Scientist: Which surface does this antibody Fv cover on its target, a DUF523 domain-containing protein from Francisella?

The target is: MFDTDNRSKRILFMSHCLLNQNAKLDHLASRPGALPLVMGEIINSGVGIVQMPCPELLGLGIDRQCVKDTTIDDIKSEKTRVAKLMANQKQLCVDLAKHVILQLKQYKKYNFEIVGILGVNMSPTCGVETTWADDQEVVGNGIFIKTLKEELAKENIQINFTGIIPPQIEDSVKRVKSFLKK

The starting design is: VH: QVQLVQSGGEVKKPGASVKVSCKASGYTSDIYLDSWVRQAPGQGLEWMGWILNSGYRKNYEQKFQGRVTMTTDTSTGTAYMELRSLTSDDTAVYYCARLDAPGGDVGLFKGYPVWGQGTTVTVSS VL: DIQLTQSPDSLAVSLGERATINCKSSQSLLRSSSGKNYLAWYQQKPGQPPKLLIYWADKLESGVPDRFSGSGSGTDFTLTISSLQAEDVAVYYCQQGFGEPETFGGGTKVDIK

Predicted starting complex, target first:
């Protein structure tokens, strides 16, 4: 079944803000919307794209519950504040992870290839190799990526993960190229 | 539990390069960083830089910029440190040290609980 | 760069007596967002790699005897061995991880008197 038309049967799940930088914490959008060069590589590879929900937007709102305007100089402490607030959003992250896995399981039912899940390093929420704590980049998962890995493990599902840093355009393209070949 | 095993000692001439390997035996986290630290004979410890196990992020101490390259081979779980343009001042024991993020937990700096056995590099004419 | 100055350079202590080692940082190692001091203490014996004893200035690493303790905050830190044992003869180093480059103190040699 699903063998007679032009579908690739290859699926990539992406963190929300990689397709929509308007969802990012204030001061952190490096592009108007999506990442053109990264998206070019993804589109040319023929994968279907699934945008995951943004747990920060859904749990904390577009302003991340901020009480006053912030500046670029506040970015490190603002990311730490968001990380602390997201620690109280574990159940939301579980619910959103289950929604992602429901979709993923439908594709796996007919042996579609799940290429993987692409996150955003240095993010307290979507970090894969690195996340954010205590005003600094640290090794570890963001809370949503950690939750998604935990929920996938409960289903005995193995999926590849990697993260990119959107302002680091050349490195991001290189990582995506490598990730799409796996 | 986790043990870092480094490559064997080397004798080099001035102007040569050395590449030291570091590989975990036993269980290791999916996410970690490796730091490289050296110790000249009779001297203290000197931090050289770190690299994430994915290889995408690394940071070198200023005095080694341009002479050091740190890499990883994710298929074998091996970290490498290459130091070029060696002088007698580079004679030292070179250590790898690891900071883990087990289960994806946030890996704040705690110092390094796991160290390799050290690799002696001797630079002489 | 953050400089760490250890004192004394060496000390000799009788078995069962207290050994005290100081580490002074050129700037604060306290991160106000967490209240953590990013300072570690290591023990190094001849021909061996460093062994982590204390992290975040005062937290004892798993498997380290409780005669070792750390104290201090900001710029001034102390490693204490409450009752020196024969196996505690070593060089002790402090290390900061507040900023890069990560730096070590110059070391303190501890011997039995």
């Amino acid at each position: 079944m699903f063998d007679t038309d032009n579908r690739s049967k290859r699926i990539l799940f992406m963190s929300h803000c990689l397709l929509n930088q308007n969802a990012k914490l204030d001061h952190l959008a490096s592009r108007p919307g999506a990442l053109p060069l990264v998206m070019g590589e993804i589109i040319n590879s023929g994968v279907g794209i699934v945008q995951m929900p943004c747990p920060e937007l859904l749990g904390l709102g577009i302003d991340r519950q901020c009480v006053k305007d912030t500046t670029i100089d506040d970015i490190k402490s603002e990311k730490t504040r968001v990380a602390k607030l997201m620690a109280n959003q574990k159940q939301l992250c579980v619910d959103l992870a289950k929604h992602v896995i429901l979709q993923l399981k439908q594709y796996k039912k007919y042996n579609f290839e799940i290429v993987g899940i692409l996150g955003v390093n240095m993010s307290p929420t979507c970090g894969v190799e690195t996340t954010w704590a205590d005003d600094q980049e640290v090794v570890g998962n963001g809370i949503f990526i950690k939750t998604l890995k935990e929920e996938l493990a409960k289903e005995n599902i193995q999926i590849n993960f990697t993260g990119i840093i959107p302002p680091q355009i050349e490195d991001s393209v290189k990582r995506v190229k490598s990730f799409l070949k796996k | 539990q986790v043990q870092l095993v480094q490559s064997g000692g080397e004798v080099k001439k001035p102007g040569a390069s050395v590449k030291v390997s570091c590989k975990a035996s036993g269980y290791t986290s999916d996410i970690y960083l490796d730091s490289w630290v050296r110790q000249a004979p009779g001297q203290g410890l000197e931090w050289m830089g770190w690299i994430l196990n994915s290889g995408y992020r690394k940071n070198y101490e200023q005095k080694f910029q341009g002479r050091v390259t740190m890499t990883t081979d994710t298929s074998t779980g091996t970290a490498y440190m290459e130091l070029r343009s060696l002088t007698s001042d580079d004679t030292a024991v070179y250590y790898c040290a690891r900071l883990d993020a087990p289960g994806g937990d946030v890996g704040l700096f705690k110092g390094y609980p796991v160290w390799g056995q050290g690799t002696t590099v001797t630079v002489s004419s | 760069d953050i400089q760490l100055t250890q004192s004394p350079d060496s000390l000799a202590v009788s078995l069962g007596e207290r050994a005290t080692i100081n580490c002074k940082s050129s700037q604060s190692l306290l991160r106000s967002s967490s209240g953590k001091n990013y300072l570690a203490w290591y023990q190094q014996k001849p021909g061996q790699p460093p062994k982590l004893l204390i992290y975040w200035a005062d937290k004892l690493e798993s498997g380290v005897p409780d005669r070792f303790s750390g104290s201090g905050s900001g710029t001034d830190f102390t490693l204490t061995i409450s009752s020196l044992q024969a196996e505690d003869v070593a060089v002790y180093y402090c290390q900061q991880g507040f900023g890069e480059p990560e730096t070590f103190g110059g070391g303190t040699k501890v011997d039995i008197k």

Colleague: Mostly the strands and loops from E129 to N141, plus nearby helices. Heavy CDR-H3 runs along V138 to N141, CDR-H2 lies near E129 and E137, and light CDR-L1 gathers around D134. Numbering is sequential along each chain; residues marked heavy or light are the binder's, and the rest are the target's. All structures and binding changes here are computed, not measured in the lab.

Scientist: In the first round, is it true that light R31L binds more poorly than the starting design?

Colleague: Yes, predicted binding is far weaker. Light R31, in CDR-L1, lies against D134 and hydrogen bonds to its backbone. Leucine's side chain cannot make that bond, which may be why the model finds no reliable placement for the variant.

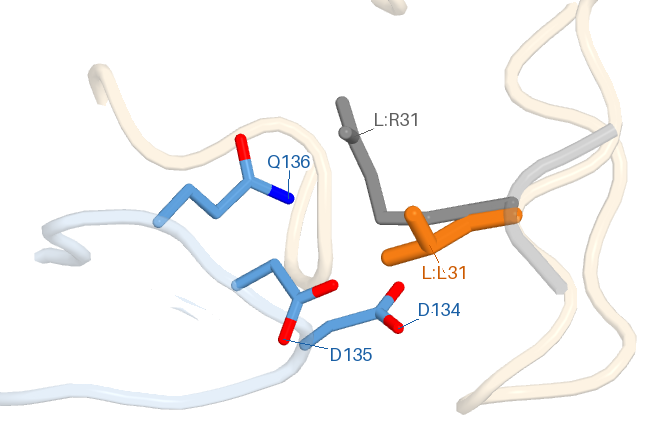
Light R31L overlaid on the earlier pose near D134, D135 and Q136, with the old side chain gray, the new one orange and target residues blue. The close-ups each come from a single predicted structure, whose polar contacts are dashed; the description keeps to bonds found in a majority of the models.

Scientist: Compared with the start, do heavy L108K and light Y38L together improve binding?

Colleague: No, predicted binding declines sharply. Heavy L108, in CDR-H3, rests on A133, and light Y38 hydrogen bonds to D134 and Q136. The pair puts a charge at a nonpolar contact and removes a bonding hydroxyl. Either could explain why no convincing complex emerges.

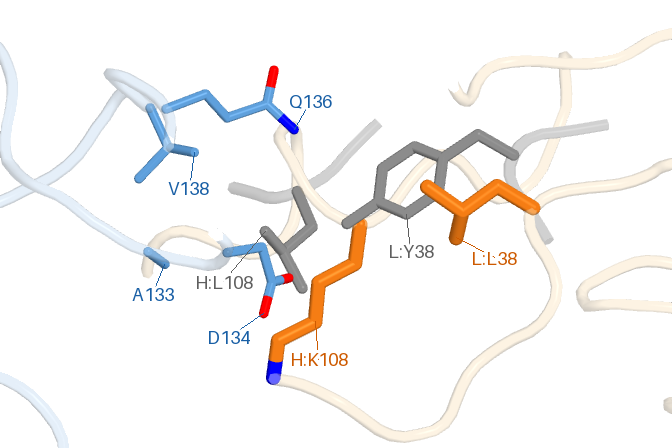
Heavy L108K and light Y38L beside A133, D134 and Q136.

Scientist: Does heavy G107E with heavy L108Y strengthen or weaken the complex?

Colleague: It weakens it greatly in the prediction, leaving the binding position uncertain. Heavy G107 makes a backbone-to-backbone hydrogen bond with V139. Glutamate may be unwelcome beside that hydrophobic residue, or tyrosine too bulky at A133; this round cannot separate them.

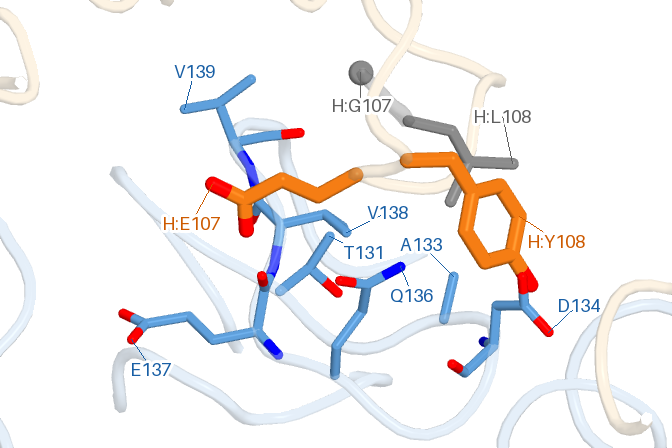
Heavy G107E and L108Y overlaid on the earlier pose near A133, V138 and V139.

Scientist: Would heavy V106P hurt the binder's grip?

Colleague: No, it is predicted to improve it. This CDR-H3 valine touches V138, whereas proline meets T131 and A133. Its ring restricts the backbone and may steady a glycine-rich loop in a useful shape. This becomes the best design so far, and the next round builds on it.

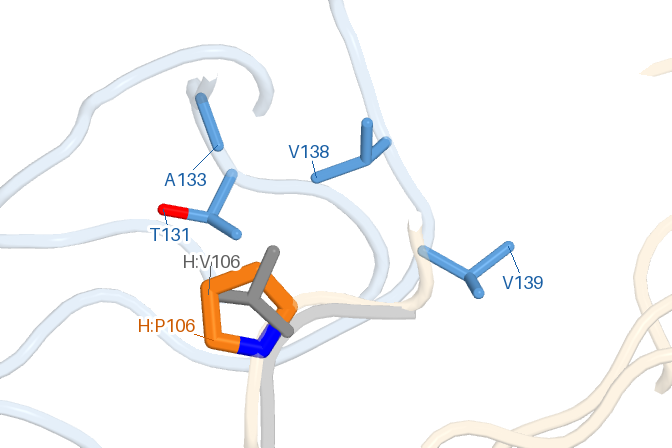
Heavy V106P among T131, A133 and V138.

Scientist: Am I right that heavy R57N binds more poorly than the best design so far?

Colleague: Yes, much more poorly in the model, which cannot place it with confidence. Heavy R57, in CDR-H2, forms a salt bridge with E137. Asparagine is shorter and neutral, so losing that charge pair is a likely cause.

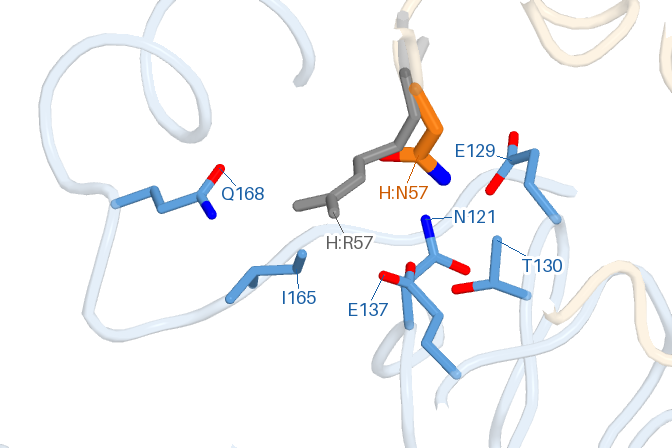
Heavy R57N overlaid on the earlier pose near E129, E137 and I165.

Scientist: Is binding any better with heavy L108P?

Colleague: No, it is predicted to fall steeply, with no dependable arrangement of the complex. Proline lacks the reach leucine has toward A133, and it may distort the backbone right beside the bond between heavy G107 and V139.

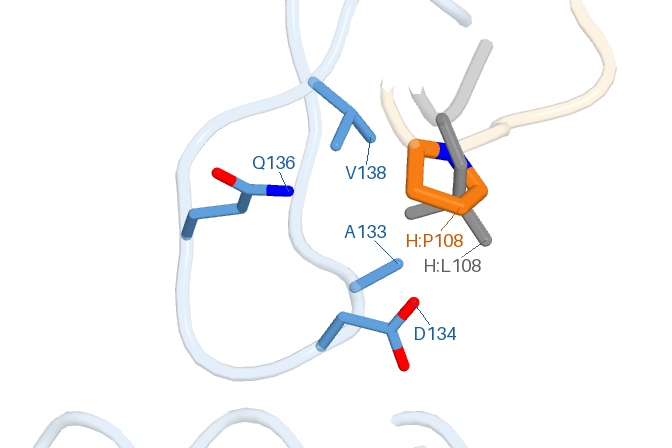
Heavy L108P near A133, D134 and V138.

Scientist: Do heavy G107A and heavy L108K strengthen or weaken the complex?

Colleague: They are predicted to weaken it severely. The model no longer settles on a complex, so neither the V139 bond nor the A133 contact can be traced. Alanine adds just a methyl group, while lysine brings a charge toward A133. I suspect the lysine, but neither replacement is isolated.

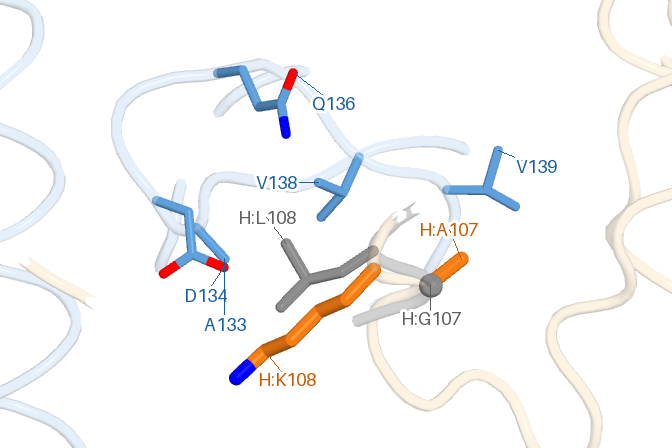
Heavy G107A and L108K near A133 and V139.

Scientist: Would heavy G107V loosen the grip?

Colleague: No, the modelled grip tightens. Valine keeps the backbone bond to V139, and the other contacts shift: heavy L52 gains E129, heavy R57 gains I165 and light Y38 leans against Q136, while heavy P106 leaves A133. Valine favors an extended backbone, so it may brace this stretch against the target's strand. It joins heavy V106P in the best design so far.

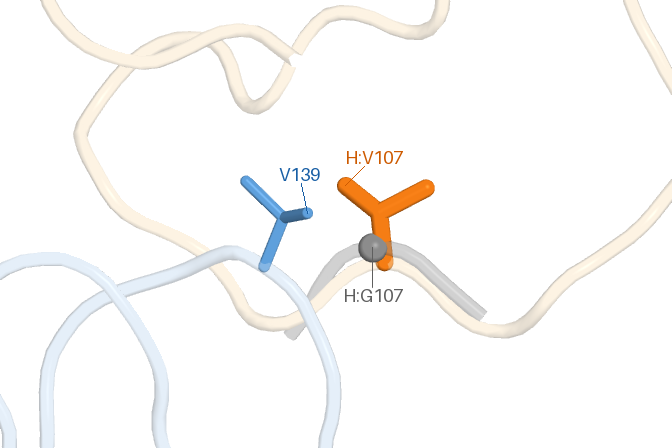
Heavy G107V beside V139.

Scientist: Is it true that heavy G104V with heavy L108I binds more poorly?

Colleague: Yes, the prediction is far worse and offers no trustworthy structure. Heavy G104, in CDR-H3, bonds backbone to backbone with N141, where valine may not fit. Isoleucine stays hydrophobic but branches earlier than leucine, which could spoil the fit at A133. The blame could lie with either.

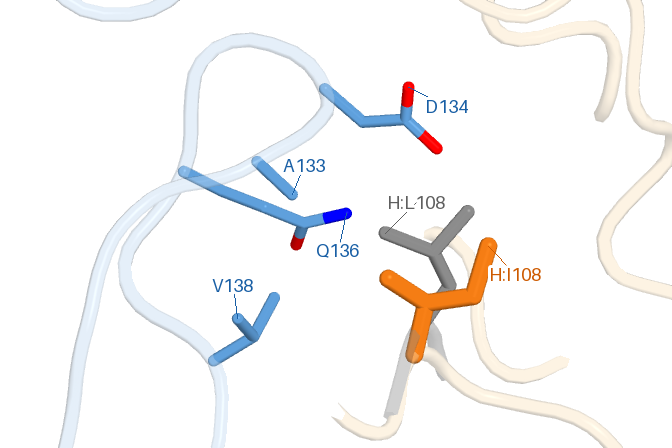
Heavy L108I near A133, D134 and V138.

Scientist: Against the best design so far, do heavy Y56F and heavy R57Y improve binding?

Colleague: No, predicted binding declines. In CDR-H2, phenylalanine keeps the contact heavy Y56 has with R175 and adds S178. Tyrosine at heavy 57 keeps I165 and reaches R175, but the E137 salt bridge is gone. Extra packing apparently cannot replace that charge pair, though both replacements may contribute.

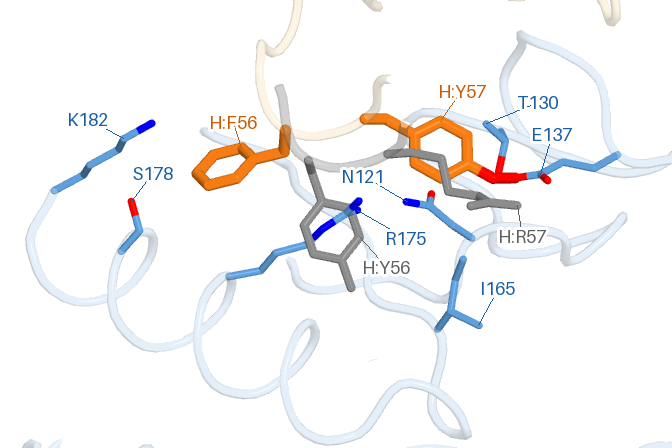
Heavy Y56F and R57Y near E137, I165, R175 and S178.

Scientist: Is the complex stronger or weaker with heavy L108K and light S33N?

Colleague: Much weaker, by prediction. The lysine moves from A133 to D134 without forming a salt bridge. In CDR-L1, light S33 hydrogen bonds to D134 and, through backbone, to K84; asparagine instead touches T80 and bonds to D135. Light R31 also loses its bond to the D134 backbone, and light Y38 its packing there. Together the replacements seem to unsettle the network around D134.

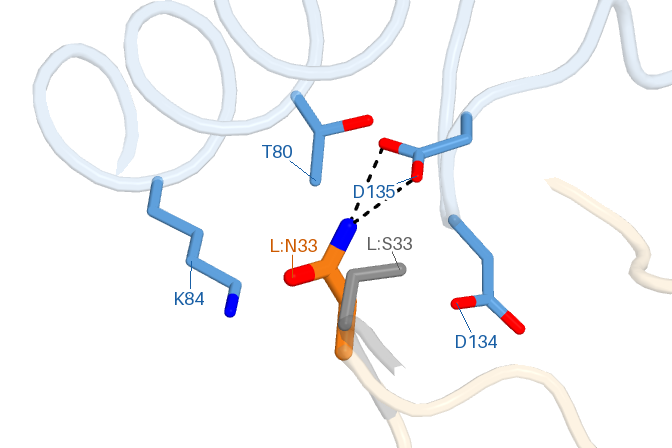
Light S33N among T80, K84, D134 and D135.

Scientist: Would heavy I31Y with heavy V107S hurt the grip?

Colleague: Yes, binding is expected to weaken greatly, and the model cannot dock the variant convincingly. Heavy I31, in CDR-H1, nestles against E129, V139 and G140, where tyrosine may be too large. Serine could still make the backbone bond to V139 but lacks valine's hydrophobic branching. Their effects cannot be told apart.

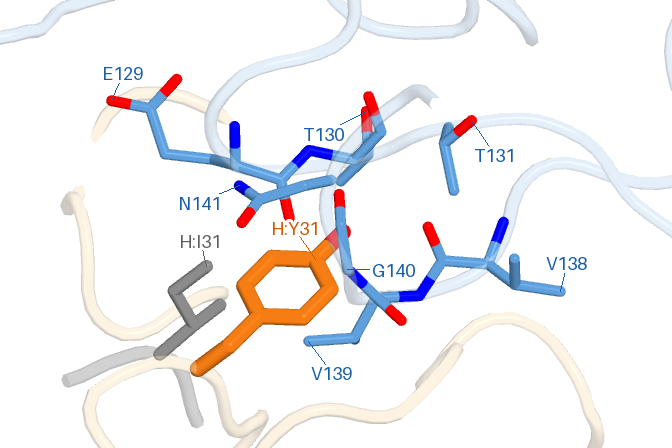
Heavy I31Y overlaid on the earlier pose near E129, V139 and G140.

Scientist: Am I right that heavy Y56T with light R31Q binds more poorly?

Colleague: No, predicted binding is comparable. Threonine still touches R175. Glutamine keeps the contact and backbone bond with D134, although arginine's links to D135 and Q136 go, as does the packing of light Y38 against D134. Set beside the leucine result, this suggests that hydrogen bonding matters more than charge at light 31. Neither replacement is carried forward.

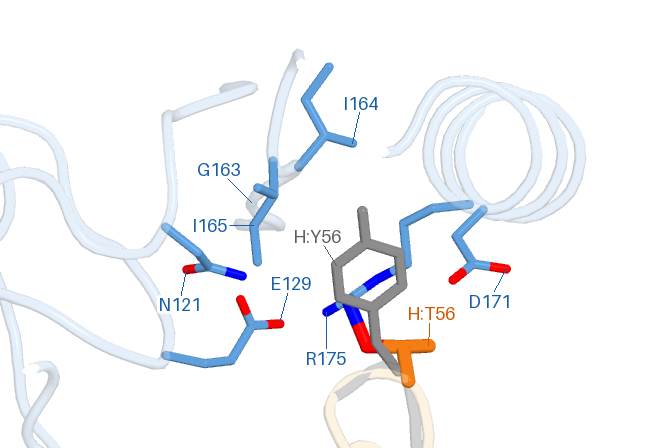
Heavy Y56T near N121, I165 and R175.

Scientist: Does heavy G104A improve on the best design so far?

Colleague: No, binding is predicted to decline. Alanine keeps the backbone bond and also presses against N141, while light S34 gains packing at D134. These contacts do not explain the loss. Perhaps the loop needs a backbone shape that glycine adopts more easily.

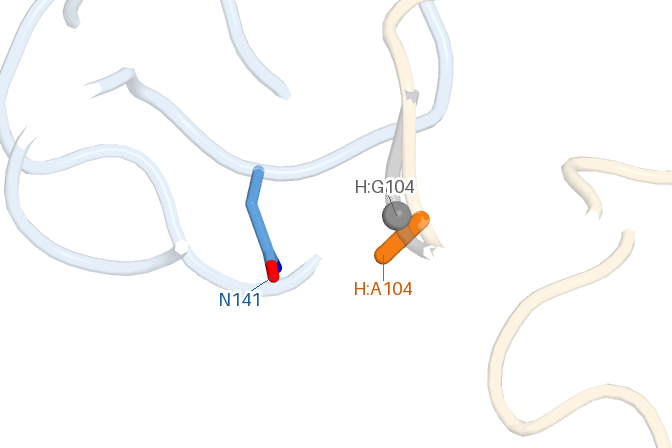
Heavy G104A beside N141.

Scientist: Does heavy V107L strengthen or weaken the complex?

Colleague: It weakens it considerably in the model. Leucine keeps the backbone bond and adds packing against V139, but heavy L33 and heavy A101 both lose V139, and heavy R57 loses I165. Heavy Y56 gains E129 and N121, including a hydrogen bond to the latter, without making up the difference. The longer side chain probably pushes its neighbors off V139.

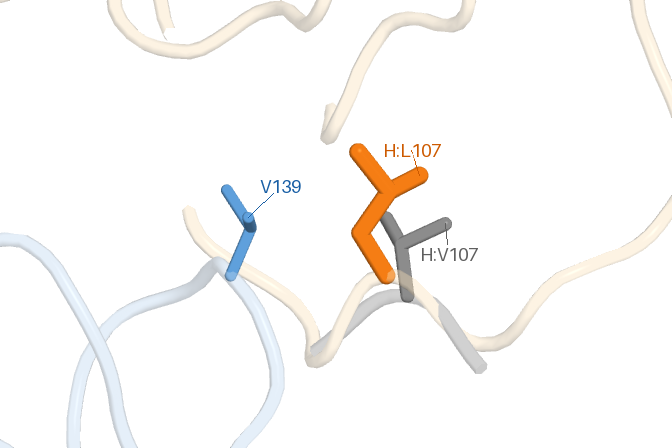
Heavy V107L beside V139.

Scientist: Would heavy L52A with heavy K110P hurt the grip?

Colleague: No, predicted binding improves, and both are kept. In CDR-H2, alanine retains leucine's contact with E129 but gives up V139. Meanwhile heavy W50 reaches T130, and heavy L99 and heavy V107 close onto V139. Heavy 110, in CDR-H3, has no consistent target contact as either residue. Alanine may make room and proline may stiffen the loop, but the gain belongs to the pair.

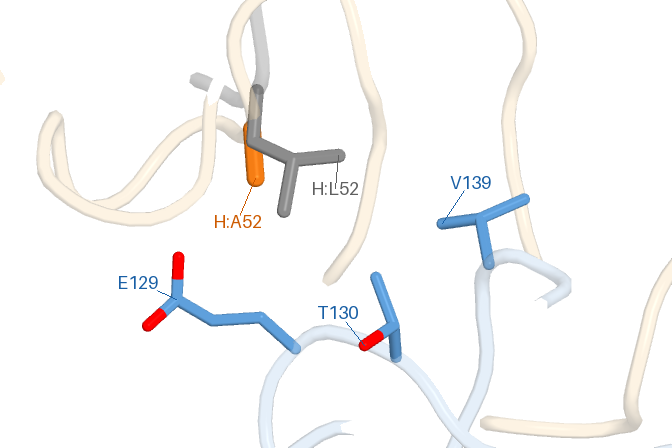
Heavy L52A near E129, T130 and V139.

Scientist: Which design is best overall?

Colleague: That one, with heavy L52A, V106P, G107V and K110P and an unchanged light chain. Its predicted binding is far better than the start's, and the model is confident of the interface.

Its sequence is: VH: QVQLVQSGGEVKKPGASVKVSCKASGYTSDIYLDSWVRQAPGQGLEWMGWIANSGYRKNYEQKFQGRVTMTTDTSTGTAYMELRSLTSDDTAVYYCARLDAPGGDPVLFPGYPVWGQGTTVTVSS VL: DIQLTQSPDSLAVSLGERATINCKSSQSLLRSSSGKNYLAWYQQKPGQPPKLLIYWADKLESGVPDRFSGSGSGTDFTLTISSLQAEDVAVYYCQQGFGEPETFGGGTKVDIK

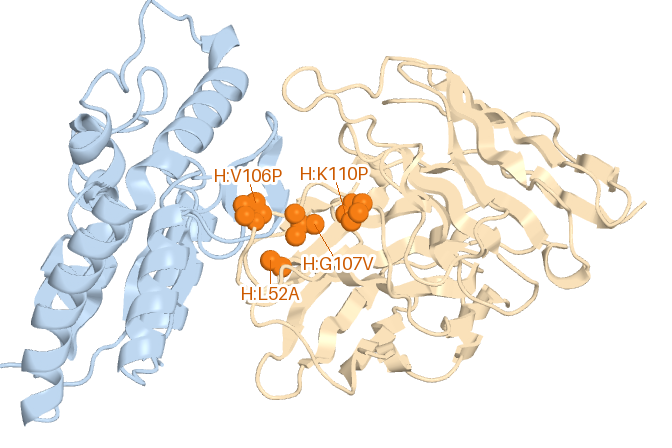
The whole final complex, with the target pale blue, the binder pale orange and side chains that differ from the start as orange spheres.

Scientist: So what does this target want from a binder?

Colleague: The predictions favor a CDR-H3 that makes backbone bonds to V139 and N141, with glycine at heavy 104, proline at heavy 106 and valine at heavy 107. V139 suits a snug hydrophobic surround, supplied by heavy L33, L99, A101 and V107. Leucine looks safest at heavy 108, against A133: every variant changing it fares far worse, though only proline is tried alone. Alanine at heavy 52 and proline at heavy 110 are favored as a pair.

Around that core, the predictions favor arginine at heavy 57 for E137, and hydrogen-bonding side chains at light 31, 33, 34 and 38 for D134. The salt bridge from heavy D105 to K146 is present at both start and finish, but is never tested. Heavy 56 seems more tolerant, as does glutamine at light 31. The things to avoid are losing the E137 salt bridge, putting nonpolar side chains in the D134 network, adding a side chain at heavy 104 and crowding V139 with leucine at heavy 107.